# Tuning a minibinder against an archaeal TIGR00725 family protein

An arginine sits beside a patch of isoleucines on this archaeal TIGR00725 family protein, putting a positive charge right next to greasy surface. Our 79-residue minibinder lay across both. Every structure here was computed, and whether binding rose or fell was a prediction that no experiment checked.

The target: MVSVIGPSDVGPDDHRYGIAYLIGKLLVDNGFRVMTGGLSGIMEAALKGARESASYREGDTIGVIPSLDPDDANPYCDIVIPTGLGIGRNLIVSSADGIIAVGGGSGTLSEIALSWQKGRPIAALDVPGWSGELADRALDDRRNGYVMGRASSPEEAVAHIMSHLDEGQC

The starting binder: QRRKWSLRMYEVAIEIIEDYIQMLMAYMYRRYNDDDDDGGDDGDDDDDYEEELERAIRLLKMYRRKYRRLKRRRRRRRQ

In silico complex, binder last:
Amino acid sequence: MVSVIGPSDVGPDDHRYGIAYLIGKLLVDNGFRVMTGGLSGIMEAALKGARESASYREGDTIGVIPSLDPDDANPYCDIVIPTGLGIGRNLIVSSADGIIAVGGGSGTLSEIALSWQKGRPIAALDVPGWSGELADRALDDRRNGYVMGRASSPEEAVAHIMSHLDEGQC
Amino acid sequence: QRRKWSLRMYEVAIEIIEDYIQMLMAYMYRRYNDDDDDGGDDGDDDDDYEEELERAIRLLKMYRRKYRRLKRRRRRRRQ
């Protein structure tokens, strides 16, 4: 299972929305379920794209939302988990087997850091926001020289995750 | 617009929450059993892990109950 993270205030006309859409589609094409924070923007785009995969099955799109009201989730979530944890739901989102970041602000940065501490492979899209700032970087020296993968395309992001899934032990 | 959950959807949700609980328990176990660890400056975090674990367990129990109810209903419809 792979999480896609990024800003909630990105509309369909933003280039990053299209990137997330294709990432979601490619993840399901490769047999992954897609998890998000369940809200708008990049989280929505990834699940919308996942539903367009020829390999898509009901239950492949997950929204882990901060509130208790399932109606707060975007319409592309097959599974809505209304946690009521607020920001604390980022701990669940960051616990996927792999993480793909598309831009983002402080919320995305917190999920990147949590995923890093959990030893997860992280692909960082080379776009404006924290994913672009952290691409090819390590957050500390505790992961045996691992650096977050710089991805210039949806394909590169998914390939980074697939090639590094067993390295989450570091 | 929310779909009624299938048995598969409950299984996926249960798996997600189970993995989260395993992670929380592993962090708590390492802290309690690591007598030689000198790096712990966040001794206040123990309460945060316990609260999160309790919330996660309640959520898991809720989804397991809903799963069992749905599974029983589908068995009855097949008979």

In each round, a script made swaps in the parent, the best design so far. Swapped residues are always the binder's, and the residues they touch are the target's.

## The N-terminal loop and its neighboring helices

We began with Ser6→Phe, at a loop position with no steady contact. The swap was predicted to be damaging and was dropped. The variant had no reliable pose, so we can only guess that the ring was too bulky there.

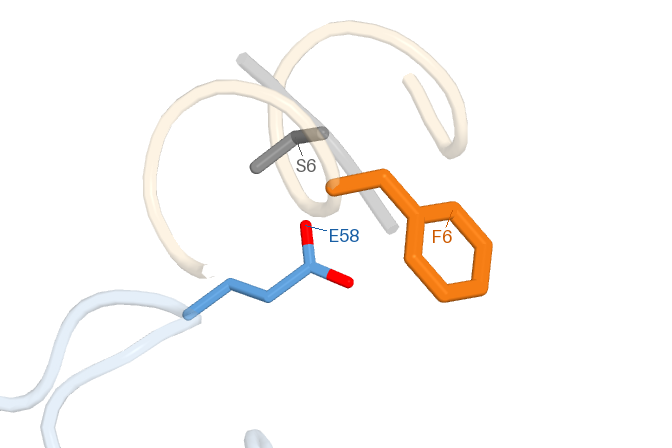
Ser6→Phe near target Glu58, with the old side chain gray, the new one orange and the target's residues blue. In every panel, a dashed line is a polar contact in that particular model; the text goes by what most predictions agree on, which may be fewer bonds.

Round two combined Arg2→Tyr, Trp5→Ile and Arg55→Tyr. Arg2 had no lasting partner, Trp5 rested on Ile79 and Val80, and Arg55, in the second helix, lay against Leu85. This was a poorer predicted binder, with uncertain placement. Shrinking the tryptophan may have cost hydrophobic cover, but no swap was isolated.

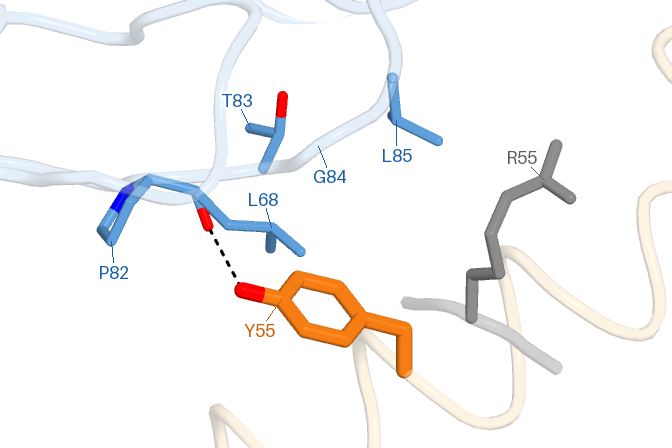
Arg55→Tyr beside target Thr83, Gly84 and Leu85.

Next came Val12→Leu, Ala13→Trp and Glu52→Val. In the first helix, Val12 nestled against Arg33, Ile62 and Ile79, while Ala13 grazed Ile79 and Ile81. Glu52, in the second, brushed Leu85 and Leu91. The trio scored below the parent and found no clear pose. Crowding by the tryptophan is one possibility.

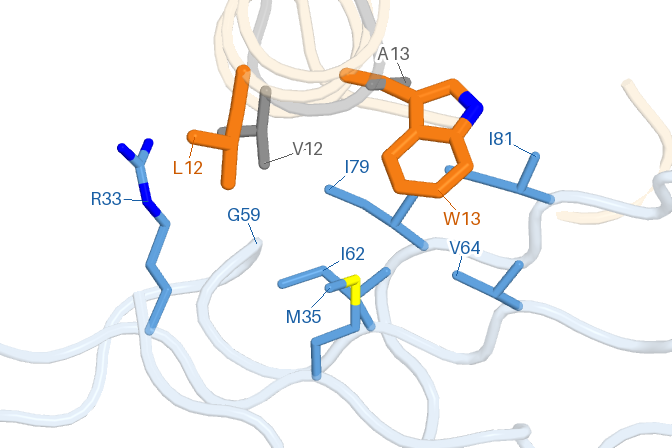
Val12→Leu and Ala13→Trp near target Arg33, Ile62, Ile79 and Ile81.

Arg2→Asp reversed the charge of a loop residue with no regular partner. It was predicted to be tolerated, though without a trustworthy pose or a gain worth keeping. That charge apparently mattered little at this stage.

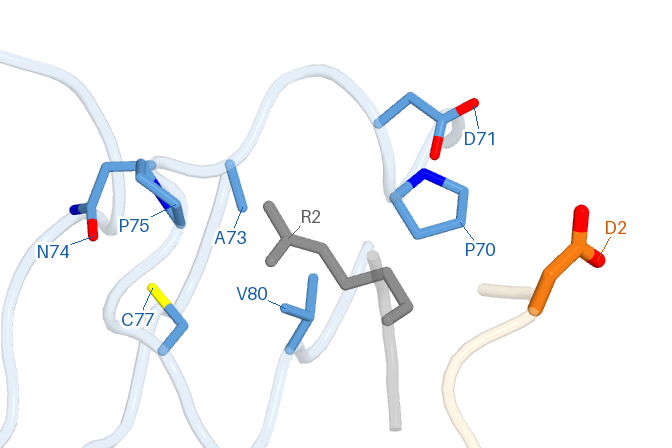
Arg2→Asp near target Pro70, Ala73 and Asn74.

Round five made Arg8→Asn, Val12→Thr and Tyr20→Gln along the first helix. Arg8 formed a salt bridge with Asp60 and a hydrogen bond to the Glu58 backbone, but sat near the like charges of Arg33 and Arg57. Val12 covered the isoleucine patch, and Tyr20 leaned on Leu91 and Ile92. The variant scored level with the parent, which stayed. No dependable pose emerged to explain this.

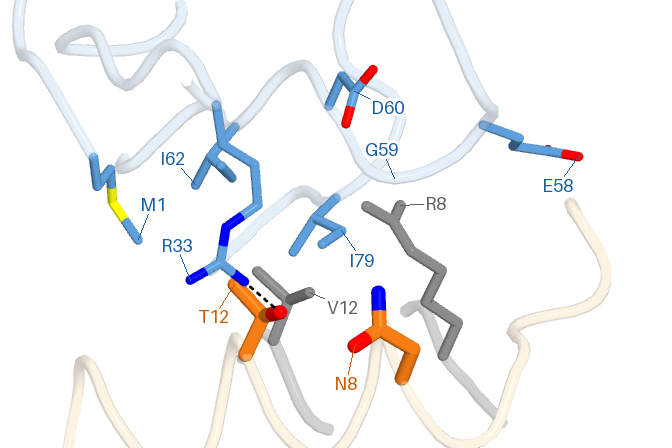
Val12→Thr and Arg8→Asn near target Arg33, Asp60 and Ile62.

Lys4→Arg altered another loop residue without a stable contact. Predicted binding hardly moved, and the parent remained. The arginine found no partner either, as might be expected of a like-for-like swap away from the surface.

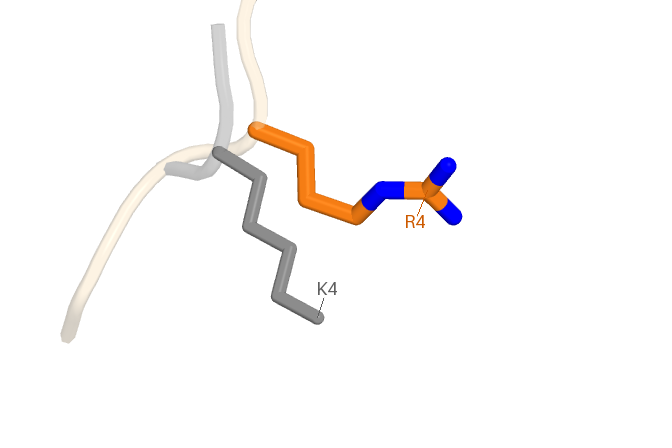
Lys4→Arg, with no target residue close enough to draw.

## The charged edge and the leucine loop

Round seven tried Gln1→Val, Arg3→Ala and Glu52→Leu. Gln1 was unengaged, Arg3 made salt bridges to Glu58 and Asp78 while lying near Arg51, and Glu52 skimmed the leucines. The set was predicted to be tolerated but was not adopted. Its pose was doubtful, although the result suggests those salt bridges were not essential.

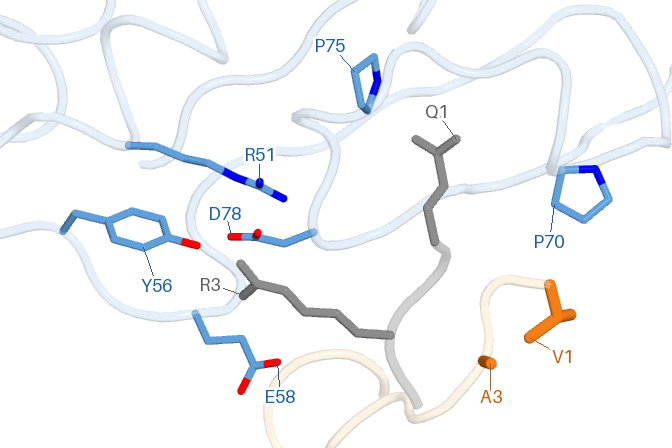
Arg3→Ala and Gln1→Val near target Arg51, Glu58 and Asp78.

Glu52→Pro then came alone, replacing that light touch on Leu85 and Leu91. It was predicted to boost binding greatly and became the parent. Pro52 settled against Leu85, Arg55 gained hydrogen bonds to the backbone of Thr83 and Gly84, and the binder's Met9 reached Gly59. Meanwhile Ile16 let go of target Met35, Tyr20 of Leu91, and Met23 of Lys118.

The binder seems to have reseated itself. Valine and leucine had brought no gain here, albeit alongside other swaps, so proline's backbone constraint may matter more than its greasiness.

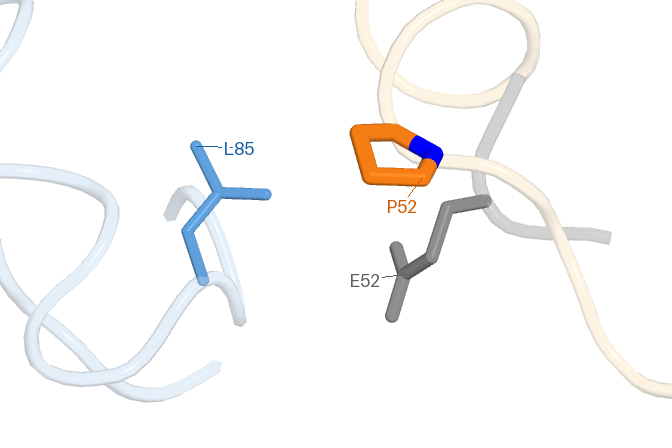
Glu52→Pro beside target Leu85.

## The first helix across the strands

Round nine brought Gln1→Lys, Arg8→Asn and Ala13→Pro. Gln1 was still free, Arg8 held Asp60 and the Glu58 backbone, and Ala13 just reached Ile79 and Ile81. The variant scored far below the parent, with no reliable pose. Proline lacks the amide hydrogen that a mid-helix residue needs, making it a plausible but unproven cause.

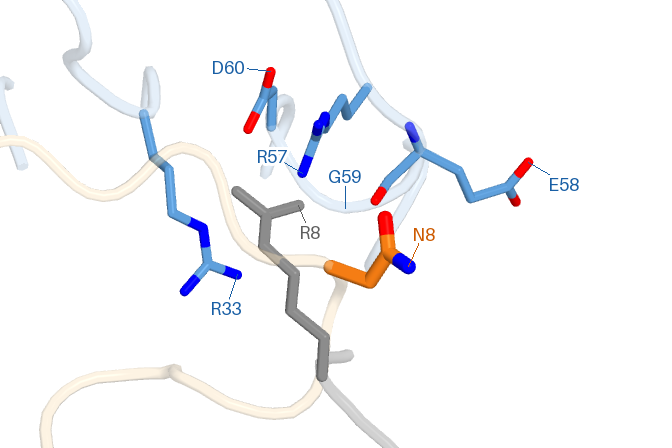
Arg8→Asn near target Arg33, Arg57, Glu58 and Asp60.

Then came Gln1→Arg at the free terminus, with Ile16→Leu and Tyr20→Gln. Ile16 had been resting on Met1 and Ile81, and Tyr20 on Leu85 and Ile92. Together they were predicted to diminish binding sharply, and were discarded.

Arg1 grazed Asp71, Leu16 met Met35, Ile81 and Ile92, and Gln20 lay on Leu91 and Ile92 while hydrogen-bonding to Ser95. The binder's Met23 returned to Lys118, and Arg55 lost its bond to Gly84. Perhaps the binder slid back toward its starting position, which would also fit Gln20 having been tolerated before the proline arrived.

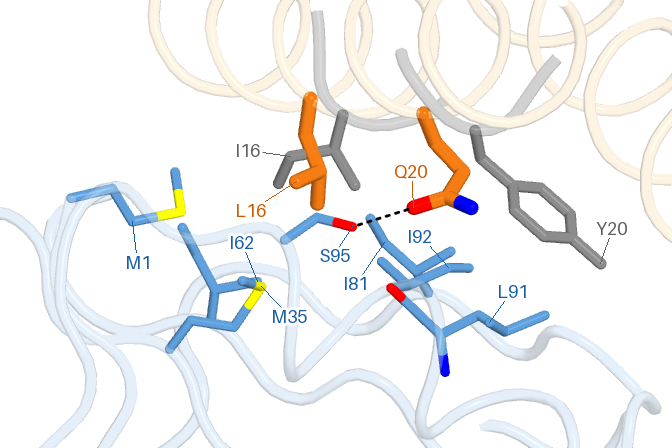
Ile16→Leu and Tyr20→Gln among target Met35, Ile81, Ile92 and Ser95.

Round eleven combined Arg8→Tyr, Met9→Lys and Pro52→Val. Arg8 paired with Asp60, Met9 spread over Glu58, Gly59, Asp78 and Ile79, and Pro52 touched Leu85. This was a much poorer predicted binder that could not be placed with confidence. Giving up the proline probably contributed.

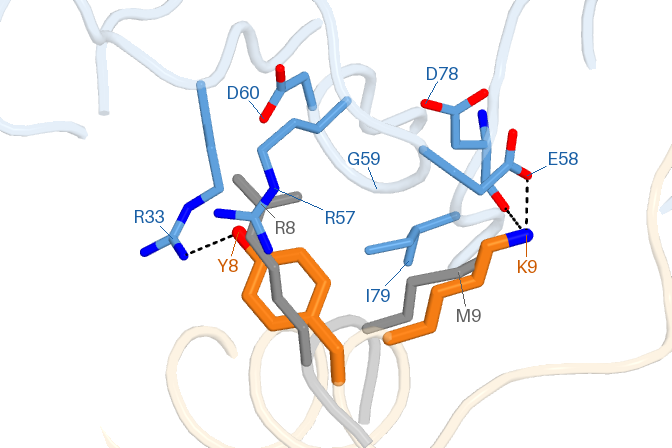
Met9→Lys and Arg8→Tyr near target Glu58, Asp60 and Asp78.

Arg8→Gln, Val12→Tyr and Ala13→Trp followed, altering the Asp60 partner and the small side chains facing Ile62, Ile79 and Ile81. The combination was predicted to be severely damaging, and the parent stood. No pose was convincing, but neighboring aromatic rings could have propped the helix off the strands.

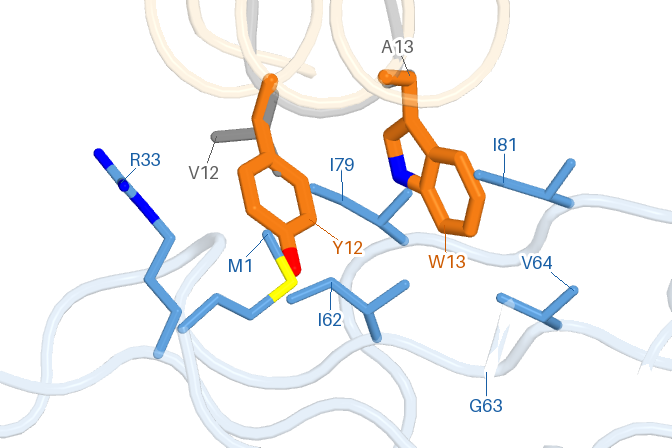
Val12→Tyr and Ala13→Trp near target Arg33, Ile62, Ile79 and Ile81.

Arg8→Tyr was then tried alone, replacing the residue that bridged to Asp60 between the target's arginines. It scored about even with the parent and was not kept. Tyr8 rested on Gly59, and the binder's Glu15 regained a salt bridge to Arg33. Relief from repulsion may have offset the lost bonds. This points to the other swaps for round eleven's decline.

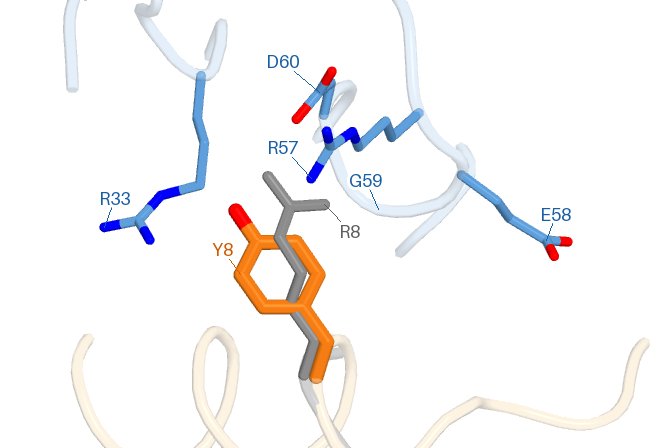
Arg8→Tyr near target Arg33, Arg57, Gly59 and Asp60.

Round fourteen made Met9→Glu, Val12→Ile and Tyr20→Phe. Met9 lay across Glu58, Gly59, Asp78 and Ile79, Val12 against Arg33, Ile62 and Ile79, and Tyr20 against Leu85 and Ile92. The set was predicted to be advantageous and became the parent.

Glu9 hydrogen-bonded to the Gly59 backbone, despite the like charge of nearby Asp78. Ile12 extended to Gly59, and Phe20 added Leu91. In the binder's loop, Trp5 bonded to the Asp78 backbone and Ser6 to Glu58. Snugger nonpolar packing and new hydrogen bonds could both have helped, but the credit cannot be divided.

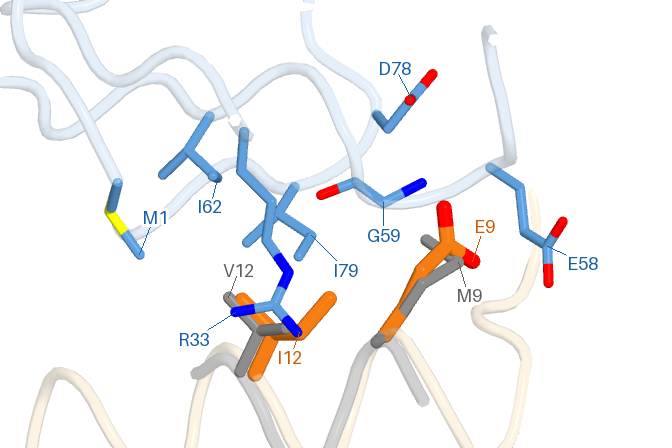
Met9→Glu and Val12→Ile near target Arg33, Gly59, Asp78 and Ile79.

## The flanks of the interface

Next were Trp5→Asn, Met23→Arg and Arg55→Leu. Trp5 held Asp78 and Ile79, Met23 touched Leu91, and Arg55 gripped the Thr83 to Leu85 loop. The variant scored far below the parent and was rejected, its pose unresolved. Weakening both flanks while putting a charge beside a leucine would be a reasonable explanation.

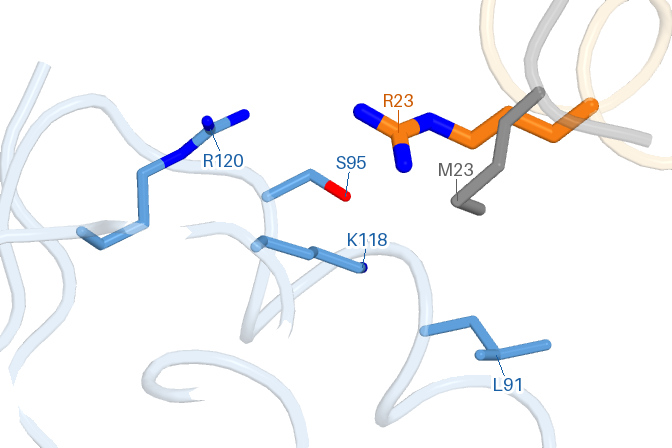
Met23→Arg near target Leu91, Lys118 and Arg120.

Ser6→Thr added a methyl group to the residue now hydrogen-bonded to Glu58. It was predicted to be tolerated, and the parent stayed. Thr6 only brushed Glu58, while the binder's Arg3 picked up a salt bridge to it, perhaps compensating.

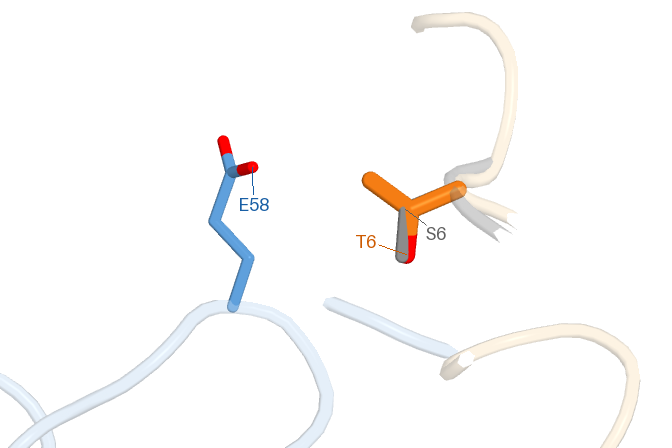
Ser6→Thr beside target Glu58.

## The whole interface

The best design came from round fourteen and carried Met9→Glu, Val12→Ile, Tyr20→Phe and Glu52→Pro. It was a far better predicted binder than the start, with a confidently modelled interface.

Its sequence: QRRKWSLREYEIAIEIIEDFIQMLMAYMYRRYNDDDDDGGDDGDDDDDYEEPLERAIRLLKMYRRKYRRLKRRRRRRRQ

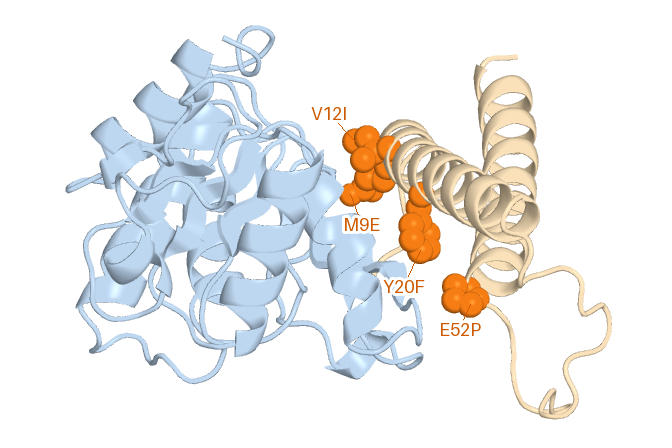
The final complex, with the target pale blue, the binder pale orange and the side chains that differ from the start as orange spheres.

The predictions favor a nonpolar stripe along the binder's first helix: Ile12, Ile16 and Ile17 over the target's Ile62, Ile79 and Ile81, then Phe20 and Met23 toward its Leu85, Leu91 and Ile92. Proline at binder position 52 has the clearest support, with Arg55 bonding to the target's backbone nearby. On the other flank, the favored design uses Trp5 and Glu9 to combine packing with backbone hydrogen bonds, and a small polar residue at position 6. Position 8 appears flexible.

The predictions disfavor phenylalanine at position 6. With less certainty, since these swaps came in groups, they argue against large rings at 12 and 13, proline inside the first helix, and giving up Trp5, Pro52 or Arg55.